# Reshaping an antibody against a pilus formation protein

Our target is a pilus formation protein N-terminal domain-containing protein from Pseudomonadota: MLLPAAAQAQGTPRNFPESALRGKLVVTLPPHVTLNGKPDRLSPGARIHDTANLLVLSGGLVNQELVVNYVRDGHGLIHEVWILTPQEAALKRPVKPT

Our starting binder is an antibody Fv: VH: EVQLQESGPSLVKPSQTLSLTCSVTGDSITDGLWNWIRKFPGNKLEYMGYITSEDITDYNPSLESRISITRDTSKNQYYLQLNSVTTEDTATYFCARLDWRGTKIYWGQGTTLTVSS VL: QAVVTQESALTTSPGETVTLTCRSSTGAVTTSHLVNWVQEKPDHLFTGLIGGTSIRLPGVPARFSGSLIGDKAALTITGAQTEDEAIYFCALIYLNLWVFGGGTKLTVL

Binder residues carry the prefix H: or L: for the heavy or light chain, and residues without a prefix are the target's. Numbering runs sequentially along each chain. Every structure and outcome here is computed, not measured.

Let's begin with the site. Both chains gather around a helical stretch of the target containing Pro86, Ala89 and Ala90. CDR-H2 reaches across the strand residues Arg22, Lys24 and Val67, while CDR-L1 faces loops at Gln10 and Ala52. Each trial modifies the best design so far, which we'll call the template.

## 1. H:Thr30 and L:Gly52

We change H:threonine 30 to serine and L:glycine 52 to tyrosine, and the pair underperforms in silico. In CDR-L2, the tyrosine lies against Gly11, which the glycine only grazed, and hydrogen-bonds to its backbone and to Gln87. But position H:30 in CDR-H1 loses its backbone hydrogen bond to Lys92, and CDR-H2 lets go of Val67 and Val95. The losses may outweigh the gains, though we can't blame either substitution alone.

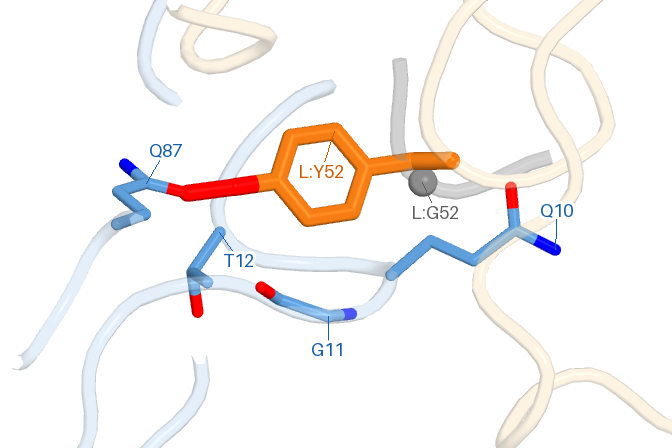
L:glycine 52 to tyrosine near Gln10, Gly11 and Gln87, with the old side chain gray, the new one orange and the target blue. These views use one predicted model apiece and draw its polar contacts as dashes; a bond that most other predictions lack is treated as absent in the text.

## 2. H:Asp31 and L:Ser54

Changing H:aspartate 31 to tyrosine and L:serine 54 to valine is predicted to impair binding severely. The aspartate only brushed Lys92, and the serine had no lasting contact. The variant can't be placed reliably on the target, so the contacts offer no explanation.

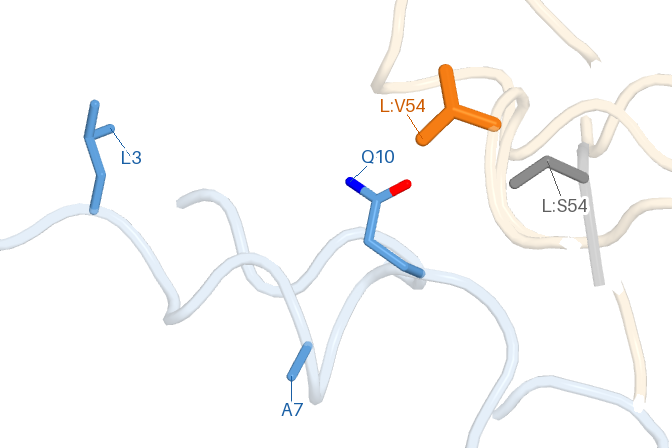
L:serine 54 to valine, with Leu3, Ala7 and Gln10.

## 3. H:Gly102

With H:glycine 102 to asparagine, in CDR-H3, predicted affinity falls. The glycine just reached Gln87, and the asparagine finds no steady partner. Elsewhere, H:Thr52 gains Ala89 and H:Glu54 loses Val95. Perhaps the loop needs glycine's backbone freedom, but these small changes don't settle it.

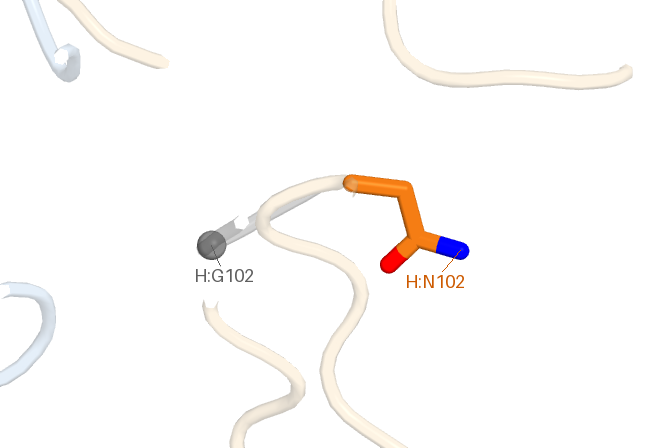
H:glycine 102 to asparagine, with the old binder laid onto the new pose and no target residue close enough to draw.

## 4. L:Ile93

Now take L:isoleucine 93 to phenylalanine, in CDR-L3, which outperforms the template in silico. The isoleucine rested on Pro86, and the ring reaches both Pro86 and Thr51. Aromatic faces sit well against proline, and this one plausibly fills the space between helix and loop.

The pose shifts too. L:Ser32 gains a hydrogen bond to Asp50, although some heavy-chain packing is lost and H:Asp58 comes close to the similarly charged Glu65. We carry L:Phe93 forward.

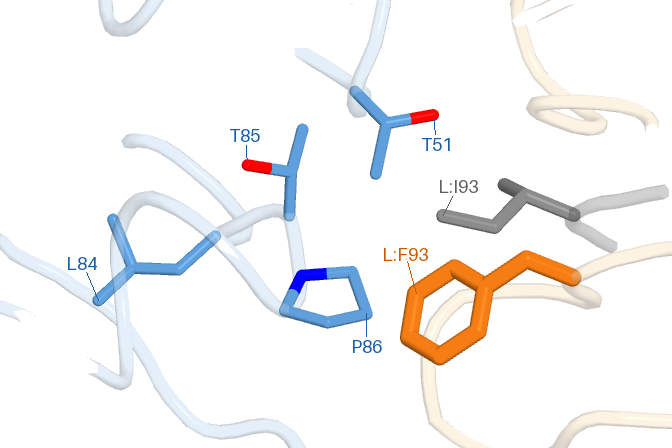
L:isoleucine 93 to phenylalanine, with Thr51, Leu84, Thr85 and Pro86.

## 5. H:Gly32 and L:Leu95

Together, H:glycine 32 to tyrosine and L:leucine 95 to tryptophan are computed to be strongly unfavorable. The glycine made a backbone-to-backbone hydrogen bond with Ala90, and the leucine, in CDR-L3, leaned on Ile83. No trustworthy pose emerges for the variant. Either large ring could be crowding a close approach, but we can't tell which.

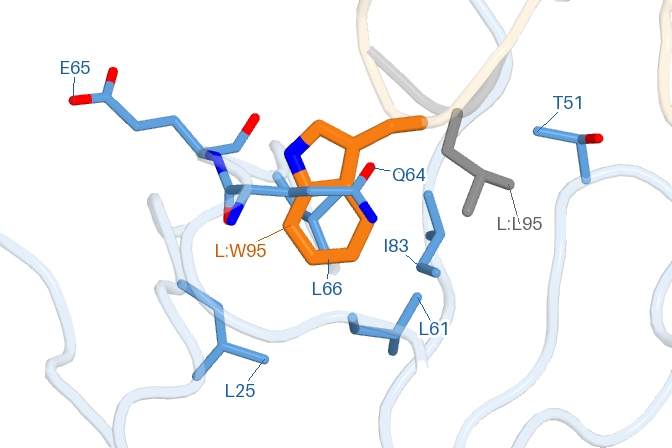
L:leucine 95 to tryptophan, laid onto the earlier design's pose near Gln64, Leu66 and Ile83.

## 6. H:Ser53 and L:Ser32

Next come H:serine 53 to glycine and L:serine 32 to asparagine, and predicted affinity falls sharply. The asparagine keeps the serine's hydrogen bonds to Asp50 and Thr51 and adds one to the Ala52 backbone. In CDR-H2, however, the glycine gives up the serine's contact with Lys92, and H:Asp31 trades a salt bridge with that lysine for simple packing. A floppier CDR-H2 is one possible cause, though the pairing leaves that open.

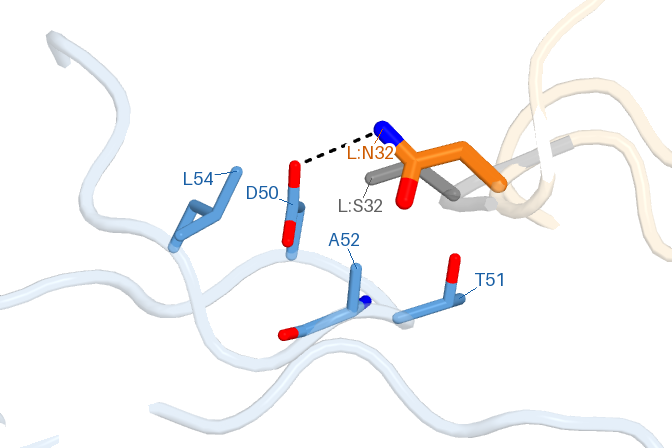
L:serine 32 to asparagine, with Asp50, Thr51 and Ala52.

## 7. H:Ser53 and H:Arg101

Changing H:serine 53 to proline and H:arginine 101 to lysine is predicted to improve binding. The proline keeps the serine's contact with Lys92 and adds Ala90. Nearby, H:Tyr50 regains Val67, and H:Glu54 settles against Arg22 and Lys92. The lysine, in CDR-H3, drops the arginine's contact with Gln87.

Proline restricts the backbone, so a better-ordered CDR-H2 would fit both this result and the glycine one. Neither substitution is tested alone, and both enter the template.

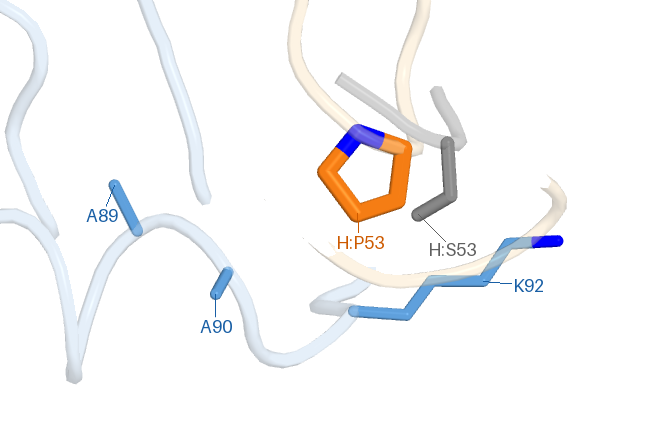
H:serine 53 to proline, with Ala89, Ala90 and Lys92.

## 8. L:Leu34

L:leucine 34 to arginine, in CDR-L1, underperforms in silico. The leucine nestled against Thr51 and Thr85, whereas the arginine hydrogen-bonds to Gln87 and the Gln10 backbone. The bond from L:Ser32 to Asp50 goes, as does H:Glu54's packing on Lys92. Polar contacts must pay for displacing water, and these apparently don't make up for the lost nonpolar fit.

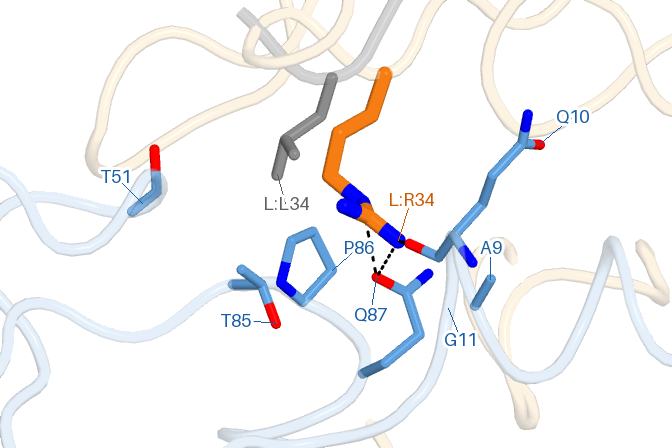
L:leucine 34 to arginine, with Gln10, Thr51, Thr85 and Gln87.

## 9. H:Leu33

For H:leucine 33 to glutamate, in CDR-H1, the computed effect is strongly unfavorable. The leucine covered Pro86, Ala89 and Ala90, and the variant yields no dependable pose. None of those side chains can compensate a charge, so the likely problem is burying a carboxylate against them.

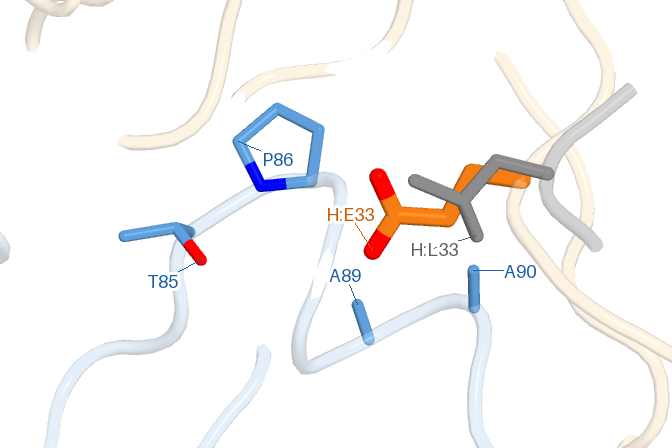
H:leucine 33 to glutamate, laid onto the earlier design's pose beside Pro86, Ala89 and Ala90.

## 10. L:Ile55 and L:Leu95

When we change L:isoleucine 55 to asparagine and L:leucine 95 to threonine, predicted affinity falls. The threonine still reaches Ile83, but in CDR-L2 the asparagine hardly meets Gln10, where the isoleucine rested. The bond from L:Ser32 to Asp50 disappears, along with H:Trp100's contact with Gln87. Smaller, more polar side chains may loosen the light chain's fit, though their effects aren't separated.

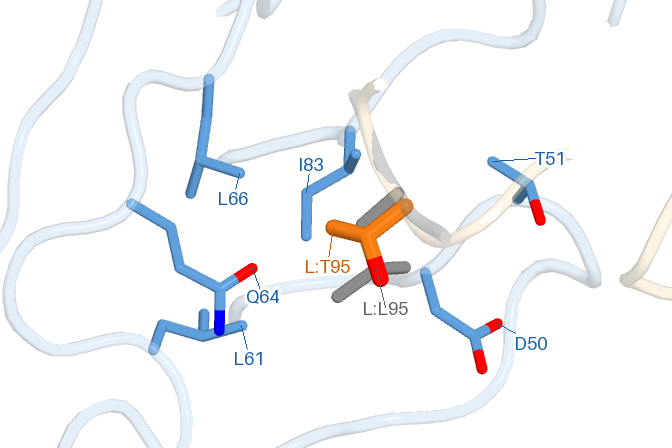
L:leucine 95 to threonine, with Gln64, Leu66 and Ile83.

## 11. L:Asn96

L:asparagine 96 to tyrosine, in CDR-L3, is predicted to impair binding greatly. The asparagine hydrogen-bonded to the backbone of Glu65, and the tyrosine just lies against Leu66. A short amide suits exposed backbone, and the ring probably can't supply that bond at the same distance.

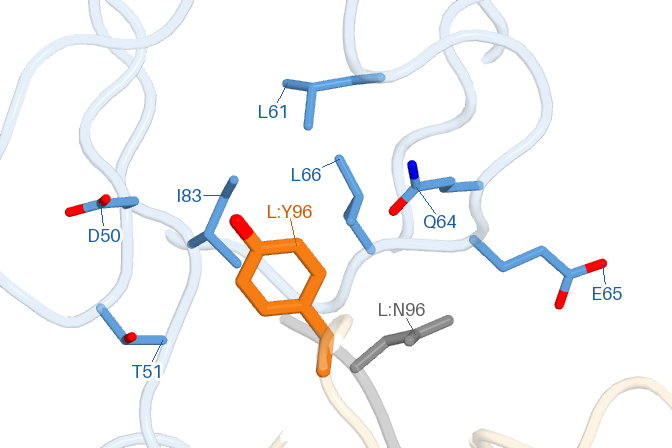
L:asparagine 96 to tyrosine, with Glu65, Leu66 and Ile83.

## 12. H:Asp58 and L:Ser32

Combining H:aspartate 58 to asparagine with L:serine 32 to tyrosine is computed to be unfavorable. In CDR-H2, the asparagine removes the negative charge beside Glu65 and touches Val67 instead. But the tyrosine swaps the serine's hydrogen bonds to Asp50 and Thr51 for contact with Ala52, and L:Leu34 comes off Thr51 and Thr85. Disruption in CDR-L1 may be masking any relief from repulsion.

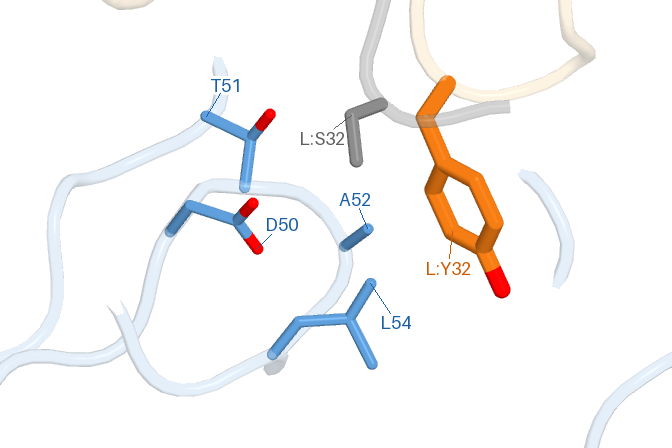
L:serine 32 to tyrosine, with Asp50, Thr51 and Ala52.

## 13. H:Asp58

With H:aspartate 58 to isoleucine, predicted affinity rises. The aspartate pressed against Glu65, acid beside acid. The isoleucine fits against Lys24, Glu65 and Val67. Lysine and glutamate have hydrocarbon stems, so even this charged patch offers nonpolar surface. The gain probably combines better packing with the removal of repulsion, and H:Ile58 joins the template.

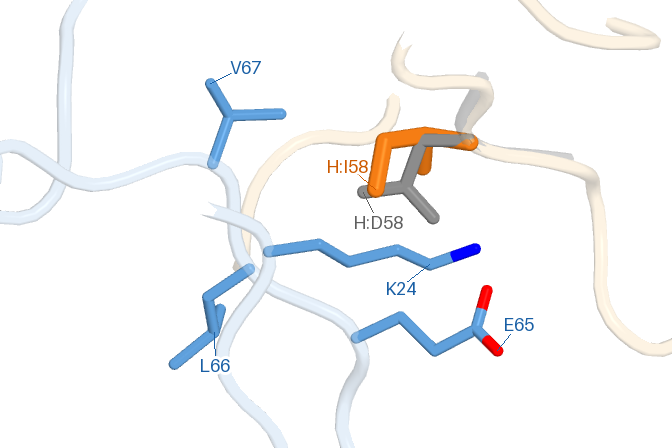
H:aspartate 58 to isoleucine, with Lys24, Glu65 and Val67.

## 14. L:Ser32

L:serine 32 to arginine leaves predicted affinity about the same. A salt bridge to Asp50 replaces the serine's hydrogen bonds to Asp50 and Thr51. That looks like an even exchange, and the template keeps its serine.

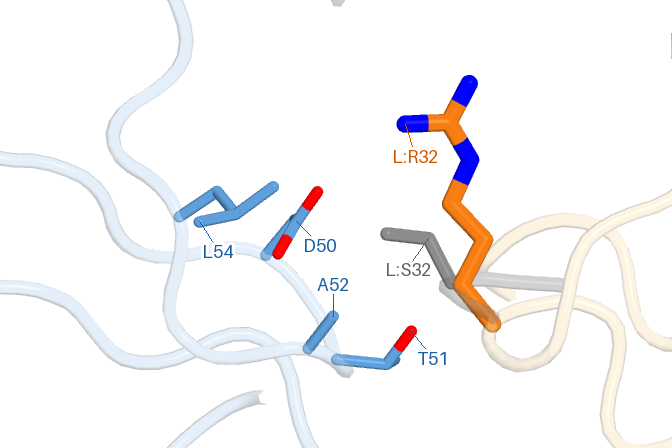
L:serine 32 to arginine, with Asp50, Thr51 and Ala52.

## 15. L:Leu95

Changing L:leucine 95 to glutamate is computed to be roughly neutral. The leucine by now rests on Gln64, while the glutamate touches Ile83, and H:Asp31 gains a hydrogen bond to the Lys92 backbone. Perhaps this position is open enough for a charge to stay hydrated. The template is unchanged.

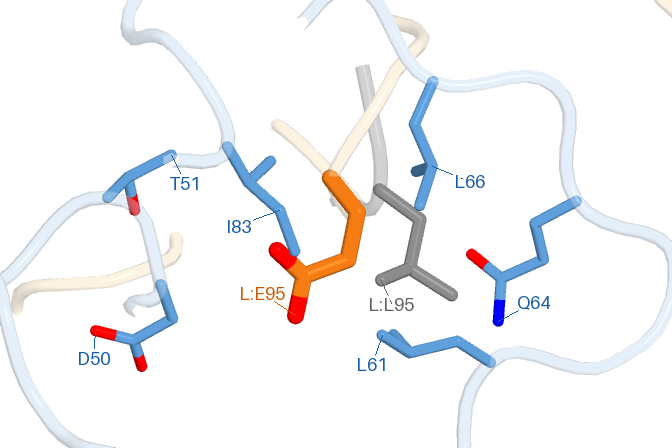
L:leucine 95 to glutamate, with Gln64, Leu66 and Ile83.

## 16. H:Leu33 and L:Ser54

H:leucine 33 to glycine and L:serine 54 to proline together match the template in silico, so it stays. The glycine abandons Pro86 and Ala89 and scarcely reaches Ala90, and H:Tyr50 loses Val67. Meanwhile, the proline sits against Gln10, which the serine only skimmed, and H:Asp99 gains Gln87. Gains may be offsetting losses. The result also suggests that glutamate's trouble at H:33 goes beyond the missing leucine.

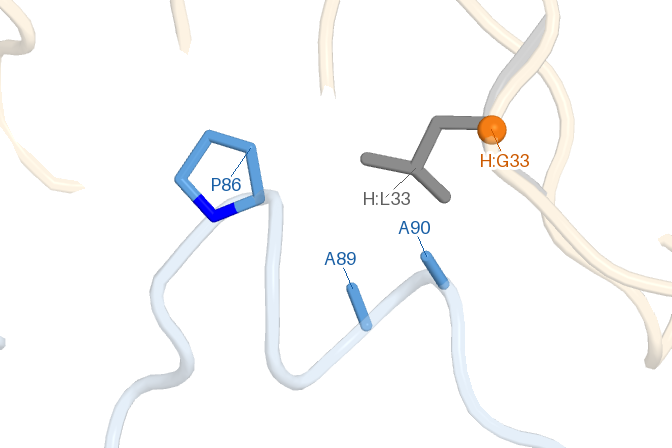
H:leucine 33 to glycine, with Pro86, Ala89 and Ala90.

## What this target wants

The best design comes from trial 13. It carries L:Phe93, H:Pro53, H:Lys101 and H:Ile58, has a confidently modelled interface, and far outperforms the starting antibody in silico.

Here is its sequence: VH: EVQLQESGPSLVKPSQTLSLTCSVTGDSITDGLWNWIRKFPGNKLEYMGYITPEDITIYNPSLESRISITRDTSKNQYYLQLNSVTTEDTATYFCARLDWKGTKIYWGQGTTLTVSS VL: QAVVTQESALTTSPGETVTLTCRSSTGAVTTSHLVNWVQEKPDHLFTGLIGGTSIRLPGVPARFSGSLIGDKAALTITGAQTEDEAIYFCALFYLNLWVFGGGTKLTVL

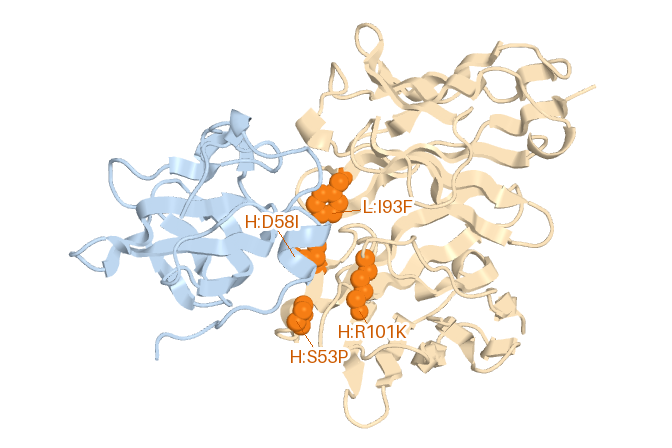
The whole final complex, with the target pale blue, the binder pale orange and the side chains that differ from the start as orange spheres.

The predictions favor nonpolar cover around Pro86: an aromatic ring at L:93 reaching Thr51 and Thr85, leucine at L:34, and an uncharged residue at H:33. L:Trp98 also rests on Pro86, and the backbone of H:Gly32 bonds to Ala90.

In CDR-H2, they favor a branched hydrophobic side chain at H:58 against Lys24, Glu65 and Val67. Proline at H:53 looks useful, though it shares its credit with H:Lys101. Alongside these, H:Glu54 keeps its salt bridge to Arg22, and H:Ile56 covers the same strand.

Polar residues are favored where they have a well-placed partner. L:Asn96 bonds to the target's backbone, at Val67 and Leu84 in the final model, and either serine or arginine at L:32 can engage Asp50.

Finally, the predictions argue against glutamate at H:33, arginine at L:34, tyrosine at L:96, asparagine in place of H:Gly102, and an acid at H:58 beside Glu65. Extra hydrogen bonds alone don't raise predicted affinity when the existing fit is disturbed.